Changes to a minibinder against CarD

The target was the RNA polymerase-binding transcription factor CarD from Thermaceae.

Target sequence: MSEYRPGDKVVLPPYGVGVVAGIAQRSVAGSDRAYYQVDFPGTRSKAFVPVEASQTTRLRRALSDEQVPEILGLLKEGRLPLPRQWAARHRKTTEILAEGDPFRIATLAGQLRAWEVEKGLPDLDRQALRRAMHLLAEEISQVKGVSLDEARALFEEAVGESLN

Starting binder sequence: DPLAAVEIEIHPQPTWEDGEIVLYTYTFEGGRLVSREKVSDEERAEFERQFNETYSPEERERLREEYERQAERFARLYREFERRRQ

A model of the two together, with the target as the first chain:
Amino acid sequence: MSEYRPGDKVVLPPYGVGVVAGIAQRSVAGSDRAYYQVDFPGTRSKAFVPVEASQTTRLRRALSDEQVPEILGLLKEGRLPLPRQWAARHRKTTEILAEGDPFRIATLAGQLRAWEVEKGLPDLDRQALRRAMHLLAEEISQVKGVSLDEARALFEEAVGESLN
Amino acid sequence: DPLAAVEIEIHPQPTWEDGEIVLYTYTFEGGRLVSREKVSDEERAEFERQFNETYSPEERERLREEYERQAERFARLYREFERRRQ
């Protein structure tokens, strides 16, 4: 029973967005095992994840086109309670970015952008915001087949639509 | 170890010799290099065609520089691999 099928767009850190080519049988250390083959078109690299380990890895489905508007909504209106103490806040933002869940990353970015508008950001928080926006832009650009600049333009339009 | 779930990686790595592409494929198992193979003439030609069609001349030069820096790293890994086999 397979969770992923050929053609599925997936994310596999640290490689980014790839496409499942299918299941390959390969012999490693004398044992035949089934692997998801994930192809990365930009580099033409391939990665093989054991089927039985796919649920314990950070392999996940990439965003669908239908989910992109939800991400944009979170960038505009998402809010996330963050610790006032900088060290605790840095740990939490680092954990969210490392987890790699685009919805939590977008919510974090929404909160940090609100602070930027209201009062500006300390340097570490600004770095976290830049990282969050970059991760989202990379995935959305690959999902929608647009450039990074075009993906960033979608973000600017969504956030910059605030009316007085 | 969740980060060890990727067991096999296959990376094509071009270099440019006298203006021509030489393309190797490096295979890693468990993060360790286990082989390097020169690709077929058909695979090399397809890589070159797509590279030239996809990128502008300026992008191609920047990417060539990036690939050549990475090629030196992969060459070092290959020399270490060869030493272990002796």
């Amino acid at each position: 029973m397979s969770e992923y099928r050929p053609g599925d767009k997936v994310v596999l850190p640290p490689y980014g967005v790839g496409v499942v080519a299918g299941i390959a049988q390969r012999s490693v250390a004398g044992s035949d095992r089934a692997y998801y083959q994930v192809d990365f078109p930009g580099t033409r690299s391939k990665a093989f994840v054991p089927v039985e380990a796919s649920q314990t890895t950070r392999l996940r489905r990439a965003l669908s086109d239908e989910q992109v508007p939800e991400i944009l909504g979170l960038l505009k209106e998402g809010r996330l309670p963050l610790p006032r103490q900088w060290a605790a806040r840095h740990r939490k933002t680092t954990e969210i970015l490392a987890e790699g869940d685009p919805f939590r990353i977008a919510t974090l970015a929404g909160q940090l952008r609100a602070w930027e508008v209201e009062k500006g950001l300390p340097d570490l928080d600004r770095q976290a915001l830049r990282r969050a926006m970059h991760l989202l832009a990379e995935e959305i650009s690959q999902v929608k087949g647009v450039s990074l600049d075009e993906a960033r333009a979608l973000f600017e339009e969504a956030v910059g639509e605030s009316l007085n | 170890d969740p980060l060890a779930a990727v067991e096999i990686e296959i990376h094509p790595q071009p270099t440019w010799e006298d203006g021509e592409i030489v393309l190797y494929t490096y295979t890693f198992e468990g993060g360790r290099l286990v082989s390097r193979e020169k690709v077929s003439d058909e695979e090399r030609a397809e890589f070159e065609r797509q590279f030239n069609e996809t990128y502008s001349p300026e992008e191609r030069e920047r990417l060539r520089e990036e690939y050549e820096r990475q090629a030196e790293r992969f060459a070092r890994l290959y020399r270490e691999f060869e030493r272990r086999r002796q």

All structures and binding outcomes described here were computed, not measured.

The first variant changed the binder from E to Q at position 7, E to K at 9 and E to D at 29. Its predicted binding was much weaker than that of the parent sequence. Binder E7, in a loop, had formed a salt bridge with target R33 and a hydrogen bond with Y35. Binder E9, on the first strand, had hydrogen-bonded to target Y15, while E29 only grazed V28. Removing one negative charge and reversing another may have been costly near the target's arginines, but the variant had no reliable placement from which to judge.

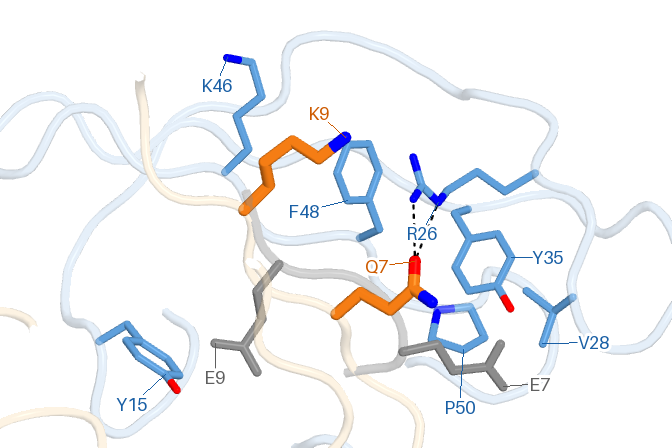
E to Q at 7 and E to K at 9 near target Y15, Y35 and F48, with old side chains gray, new ones orange and target residues blue. Each close-up shows one of several predicted models, with close polar atoms joined by dashes; a bond that most other predictions lack is treated as absent in the text.

With I changed to E at position 10, the complex was predicted to be far less tight. Binder I10 had rested against target F48 and made a backbone hydrogen bond with K46. No convincing arrangement emerged. In this sequence, a charged side chain may have been a poor replacement for a greasy one beside the aromatic ring.

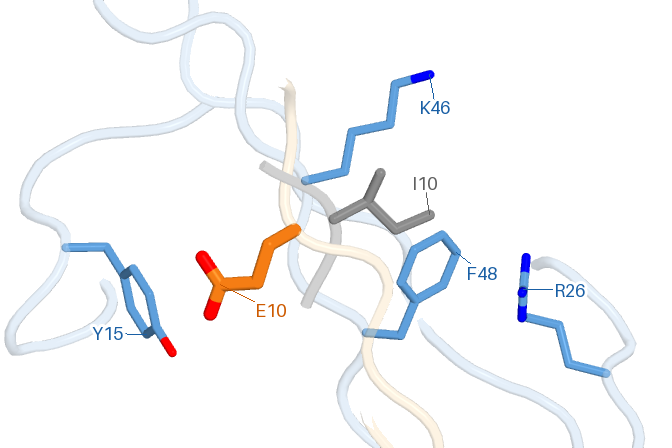
I to E at 10, overlaid on the parent's pose, near target R26, K46 and F48.

Changing E to D at both positions 7 and 9 appeared to compromise predicted binding. Aspartate keeps the charge but is one carbon shorter, so it may have struggled to reach target R33, Y35 and Y15. The variant's placement was too uncertain to check this.

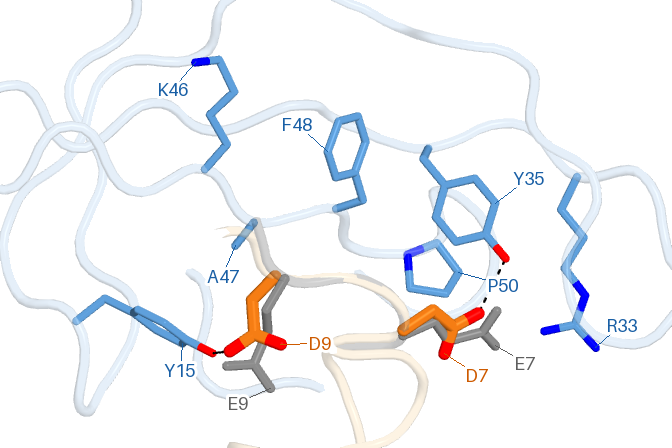
E to D at 7 and 9, near target Y15, R33 and Y35.

Modelling E to A at position 7 with I to V at 8 suggested poorer binding. Binder I8, on the first strand, had nestled against target R26, V28 and F48. Valine offers less nonpolar surface, and alanine cannot make the side-chain bonds of binder E7. Either loss could have mattered, and no dependable pose was found.

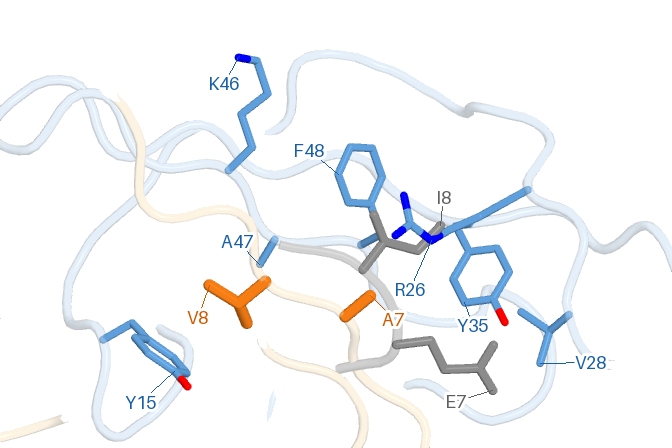
E to A at 7 and I to V at 8, near target R26, V28, Y35 and F48.

Next came V to N at position 6, I to M at 8 and Y to F at 67, and the prediction was sharply reduced binding. Binder V6 had lain against target L12, Y15 and A47, a largely nonpolar patch that might suit asparagine poorly. Methionine is more flexible than the branched isoleucine it replaced, and binder Y67, in the second helix, had only brushed target G42. The variant could not be placed with confidence, and the cause remained open.

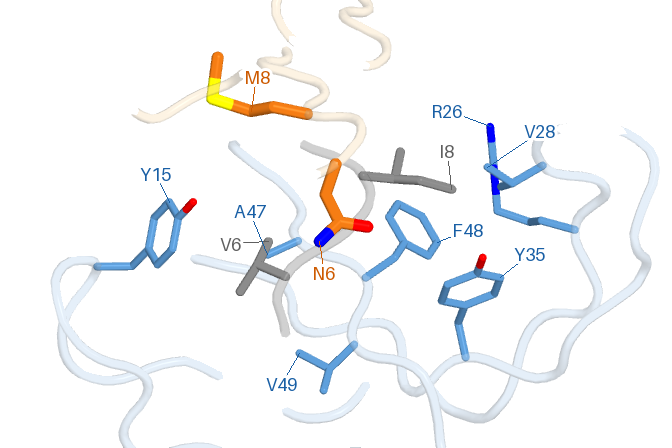
V to N at 6 and I to M at 8, overlaid on the parent's pose, near target Y15, V28 and F48.

The binder was then changed from P to R at position 12, and predicted binding was impaired. Binder P12, on the first strand, had sat against target R44 and S45. Arginine gives up proline's rigidity and could bring positive charge close to target R44, though no trustworthy pose was available to confirm either explanation.

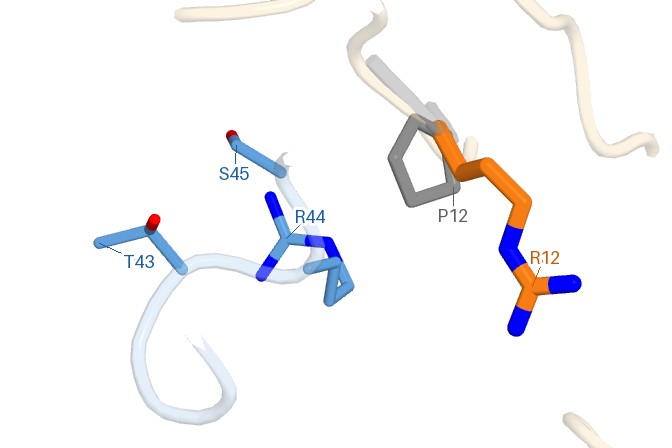
P to R at 12, near target T43, R44 and S45.

Compared with the parent sequence, L to G at position 3 gave stronger predicted binding. Neither residue made a lasting contact with the target, so the contacts did not explain the gain. Glycine may have let the binder's N-terminal loop bend more freely. This variant became the parent sequence.

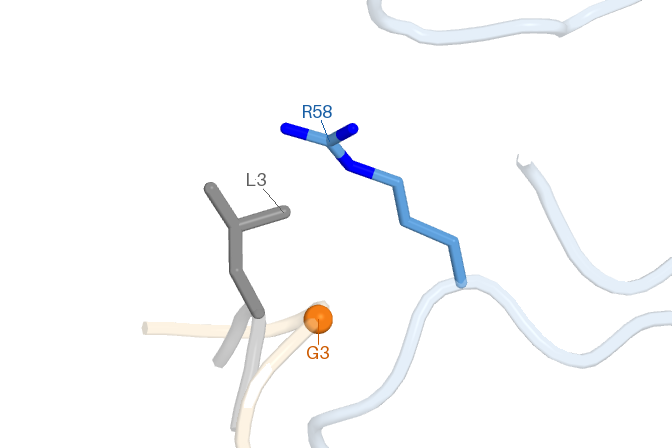
L to G at 3, near target R58.

A variant with P to L at position 2, E to K at 29 and Y to F at 55 was predicted to bind far less tightly. In the parent, binder P2 leaned on target R58, whereas E29 and Y55 only skimmed target V28 and G42. Losing proline may have disturbed the terminal loop, but with no settled pose and several changes together, this was only a guess.

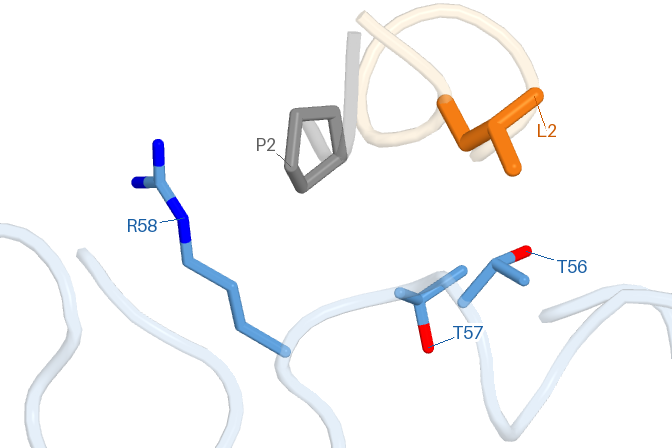
P to L at 2, near target T56, T57 and R58.

Changing V to R at position 6 and Y to R at 67 appeared to compromise predicted binding severely. Binder V6 had contacted target L12 and Y15, and Y67 had just grazed T43. Long, positive side chains may have fitted poorly against a face already rich in arginine, although no reliable arrangement was found.

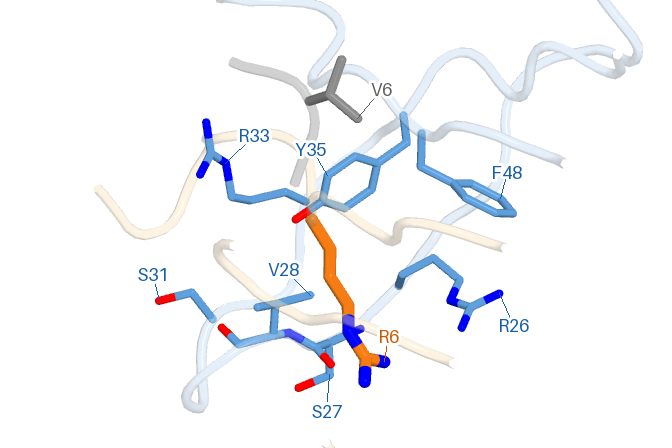
V to R at 6, overlaid on the parent's pose, near target R26, R33 and Y35.

Modelling V to G at position 6 alone suggested much poorer binding, again without a clear pose. Glycine has no side chain to cover target L12 and Y15. This parent probably depended on a nonpolar group there, and nothing was supplied in its place.

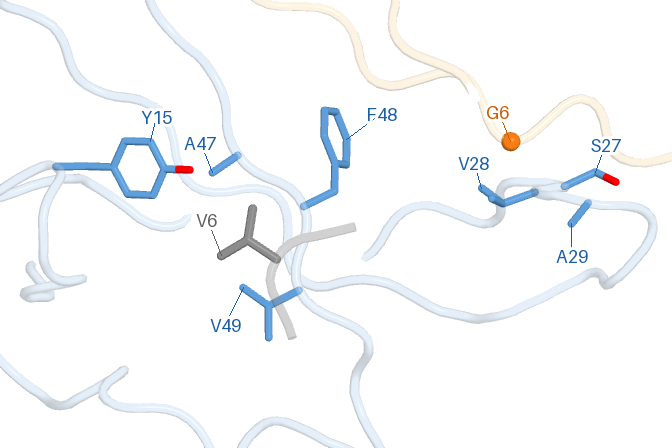
V to G at 6, overlaid on the parent's pose, near target Y15, A47 and F48.

For H to T at position 11, the prediction was greatly reduced binding. Binder H11, on the first strand, had hydrogen-bonded to target S45. Threonine can also form hydrogen bonds, but it is shorter and may not have reached. The variant's position on the target was left uncertain.

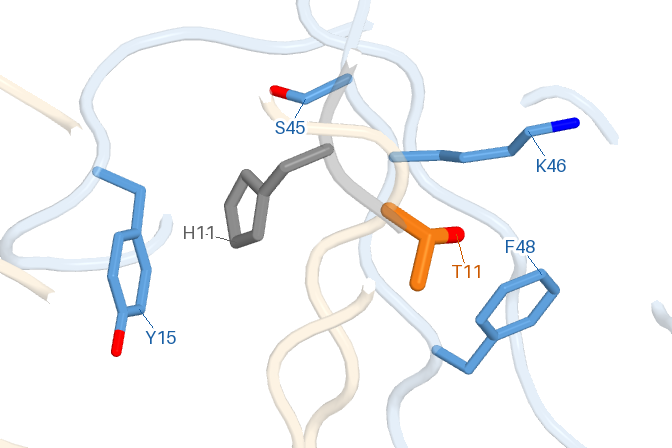
H to T at 11, near target S45 and K46.

The binder was next changed from E to Y at position 9 and I to E at 10, and predicted binding was enhanced. Where binder E9 had engaged only target Y15, the larger Y9 lay against Y15, F40 and S45 and hydrogen-bonded to S45. Binder E10 gained a salt bridge with target R26 while keeping the backbone bond to K46 and the contact with F48. The binder also shifted, so that its A5 left target T57 and its E7 lost a backbone bond to F48. Since glutamate at 10 had fared badly alone, its value seemed to depend on context, perhaps on the tyrosine and the shifted pose. This variant became the parent sequence.

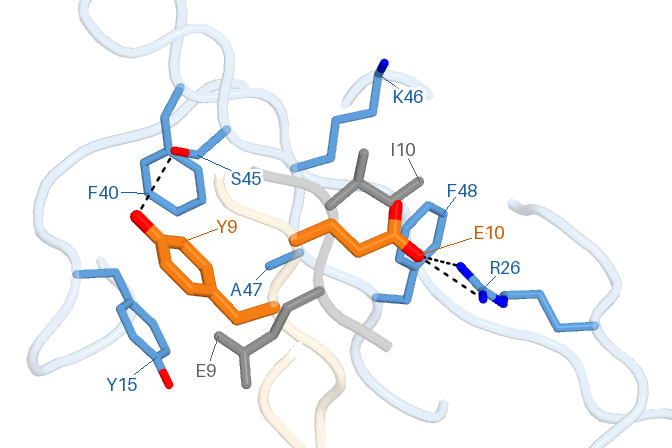
E to Y at 9 and I to E at 10, near target Y15, R26, F40 and S45.

Against this parent, E to P at position 10 with F to Y at 47 gave much weaker predicted binding and no credible pose. Proline cannot form the salt bridge with target R26, and it lacks the backbone NH used in strand pairing, which may have upset the link to K46. Binder F47, in the first helix, had rested on target R44, and the effect of its added hydroxyl could not be separated out.

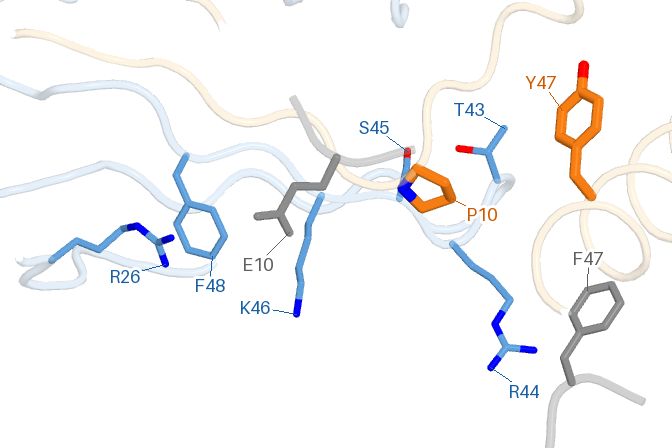
E to P at 10 and F to Y at 47, near target R26, R44 and K46.

With A to L at position 4, V to G at 6 and E to V at 7, the complex was predicted to be tighter. Binder A4 had made no steady contact, but L4 settled against target L12 and Y15. Binder V6 had already moved off that patch, and both it and G6 only brushed target Y35, F48 and P50, which may explain why glycine was now tolerated. Binder V7 kept E7's contact with target V49 and added T57. Target R58 also gained a salt bridge with binder D1 and a backbone hydrogen bond with G3. Together, the changes seemed to anchor the loop, and all were carried into the new parent sequence.

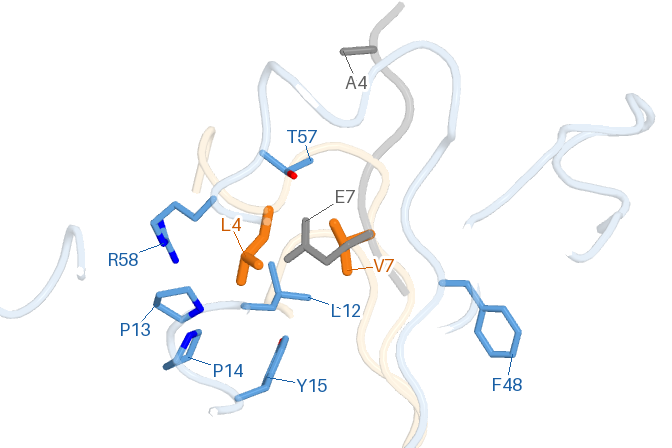
A to L at 4 and E to V at 7, near target L12, Y15, T57 and R58.

Changing V to E at position 7, E to I at 10 and P to R at 12 appeared to compromise predicted binding heavily. Binder E7 still touched target V49 but not T57, and I10 stayed against K46 and F48 but lost the salt bridge with R26. Binder R12 made backbone hydrogen bonds to target R44 in place of proline's snug contact with R44 and S45. In the loop, binder D1 and G3 let go of target R58, and L4 left L12. The losses were spread along the interface and could not be pinned on one change.

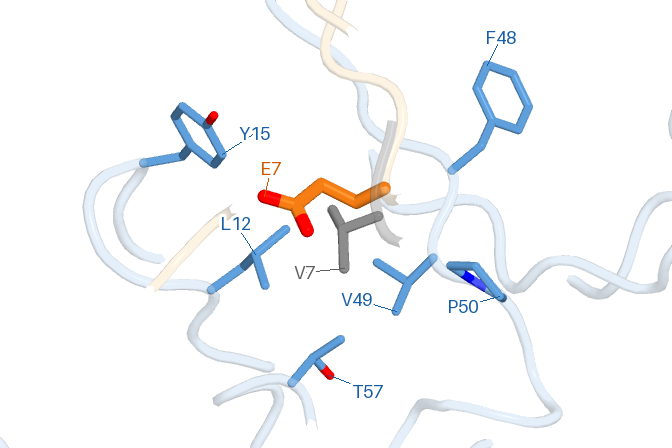
V to E at 7, near target V49, P50 and T57.

The best design overall combined L to G at position 3, A to L at 4, V to G at 6, E to V at 7, E to Y at 9 and I to E at 10. It was predicted to bind far better than the starting binder, with a confidently modelled interface.

Final binder sequence: DPGLAGVIYEHPQPTWEDGEIVLYTYTFEGGRLVSREKVSDEERAEFERQFNETYSPEERERLREEYERQAERFARLYREFERRRQ

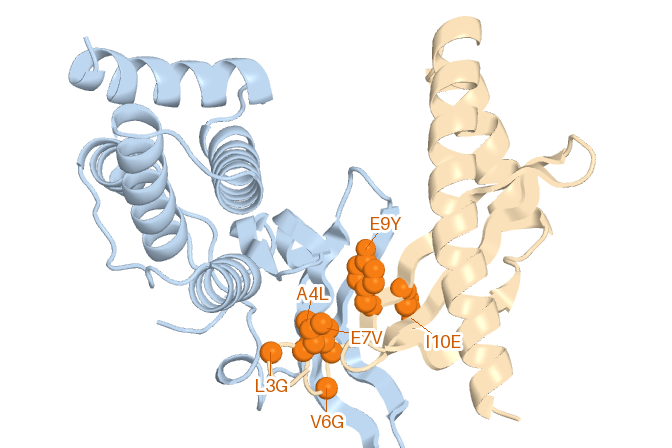
The whole final complex, with the target pale blue, the binder pale orange and side chains that differ from the start as orange spheres.

Against this target, the predictions favored a binder strand paired with the target's strand, through the backbones of binder 8 and 10 and target F48 and K46. Along it, they favored isoleucine at 8 against target R26, Y35 and F48, and tyrosine at 9 against Y15, F40 and S45. Glutamate at 10, reaching target R26, was favored only in the company of that tyrosine. Histidine at 11 and proline at 12 suited target S45 and R44, with binder F47 also resting on R44.

In the preceding loop, the predictions favored nonpolar cover for target L12 and Y15, finally supplied by leucine at 4, and a small nonpolar residue at 7 against V49 and T57. An acidic residue at 1 and glycine at 3 held target R58. The predictions argued against leaving the L12 and Y15 patch bare, threonine at 11 and arginine at 12. Less certainly, because these came with other changes, they also disfavored proline at 10 and added positive charge at 6 or 9.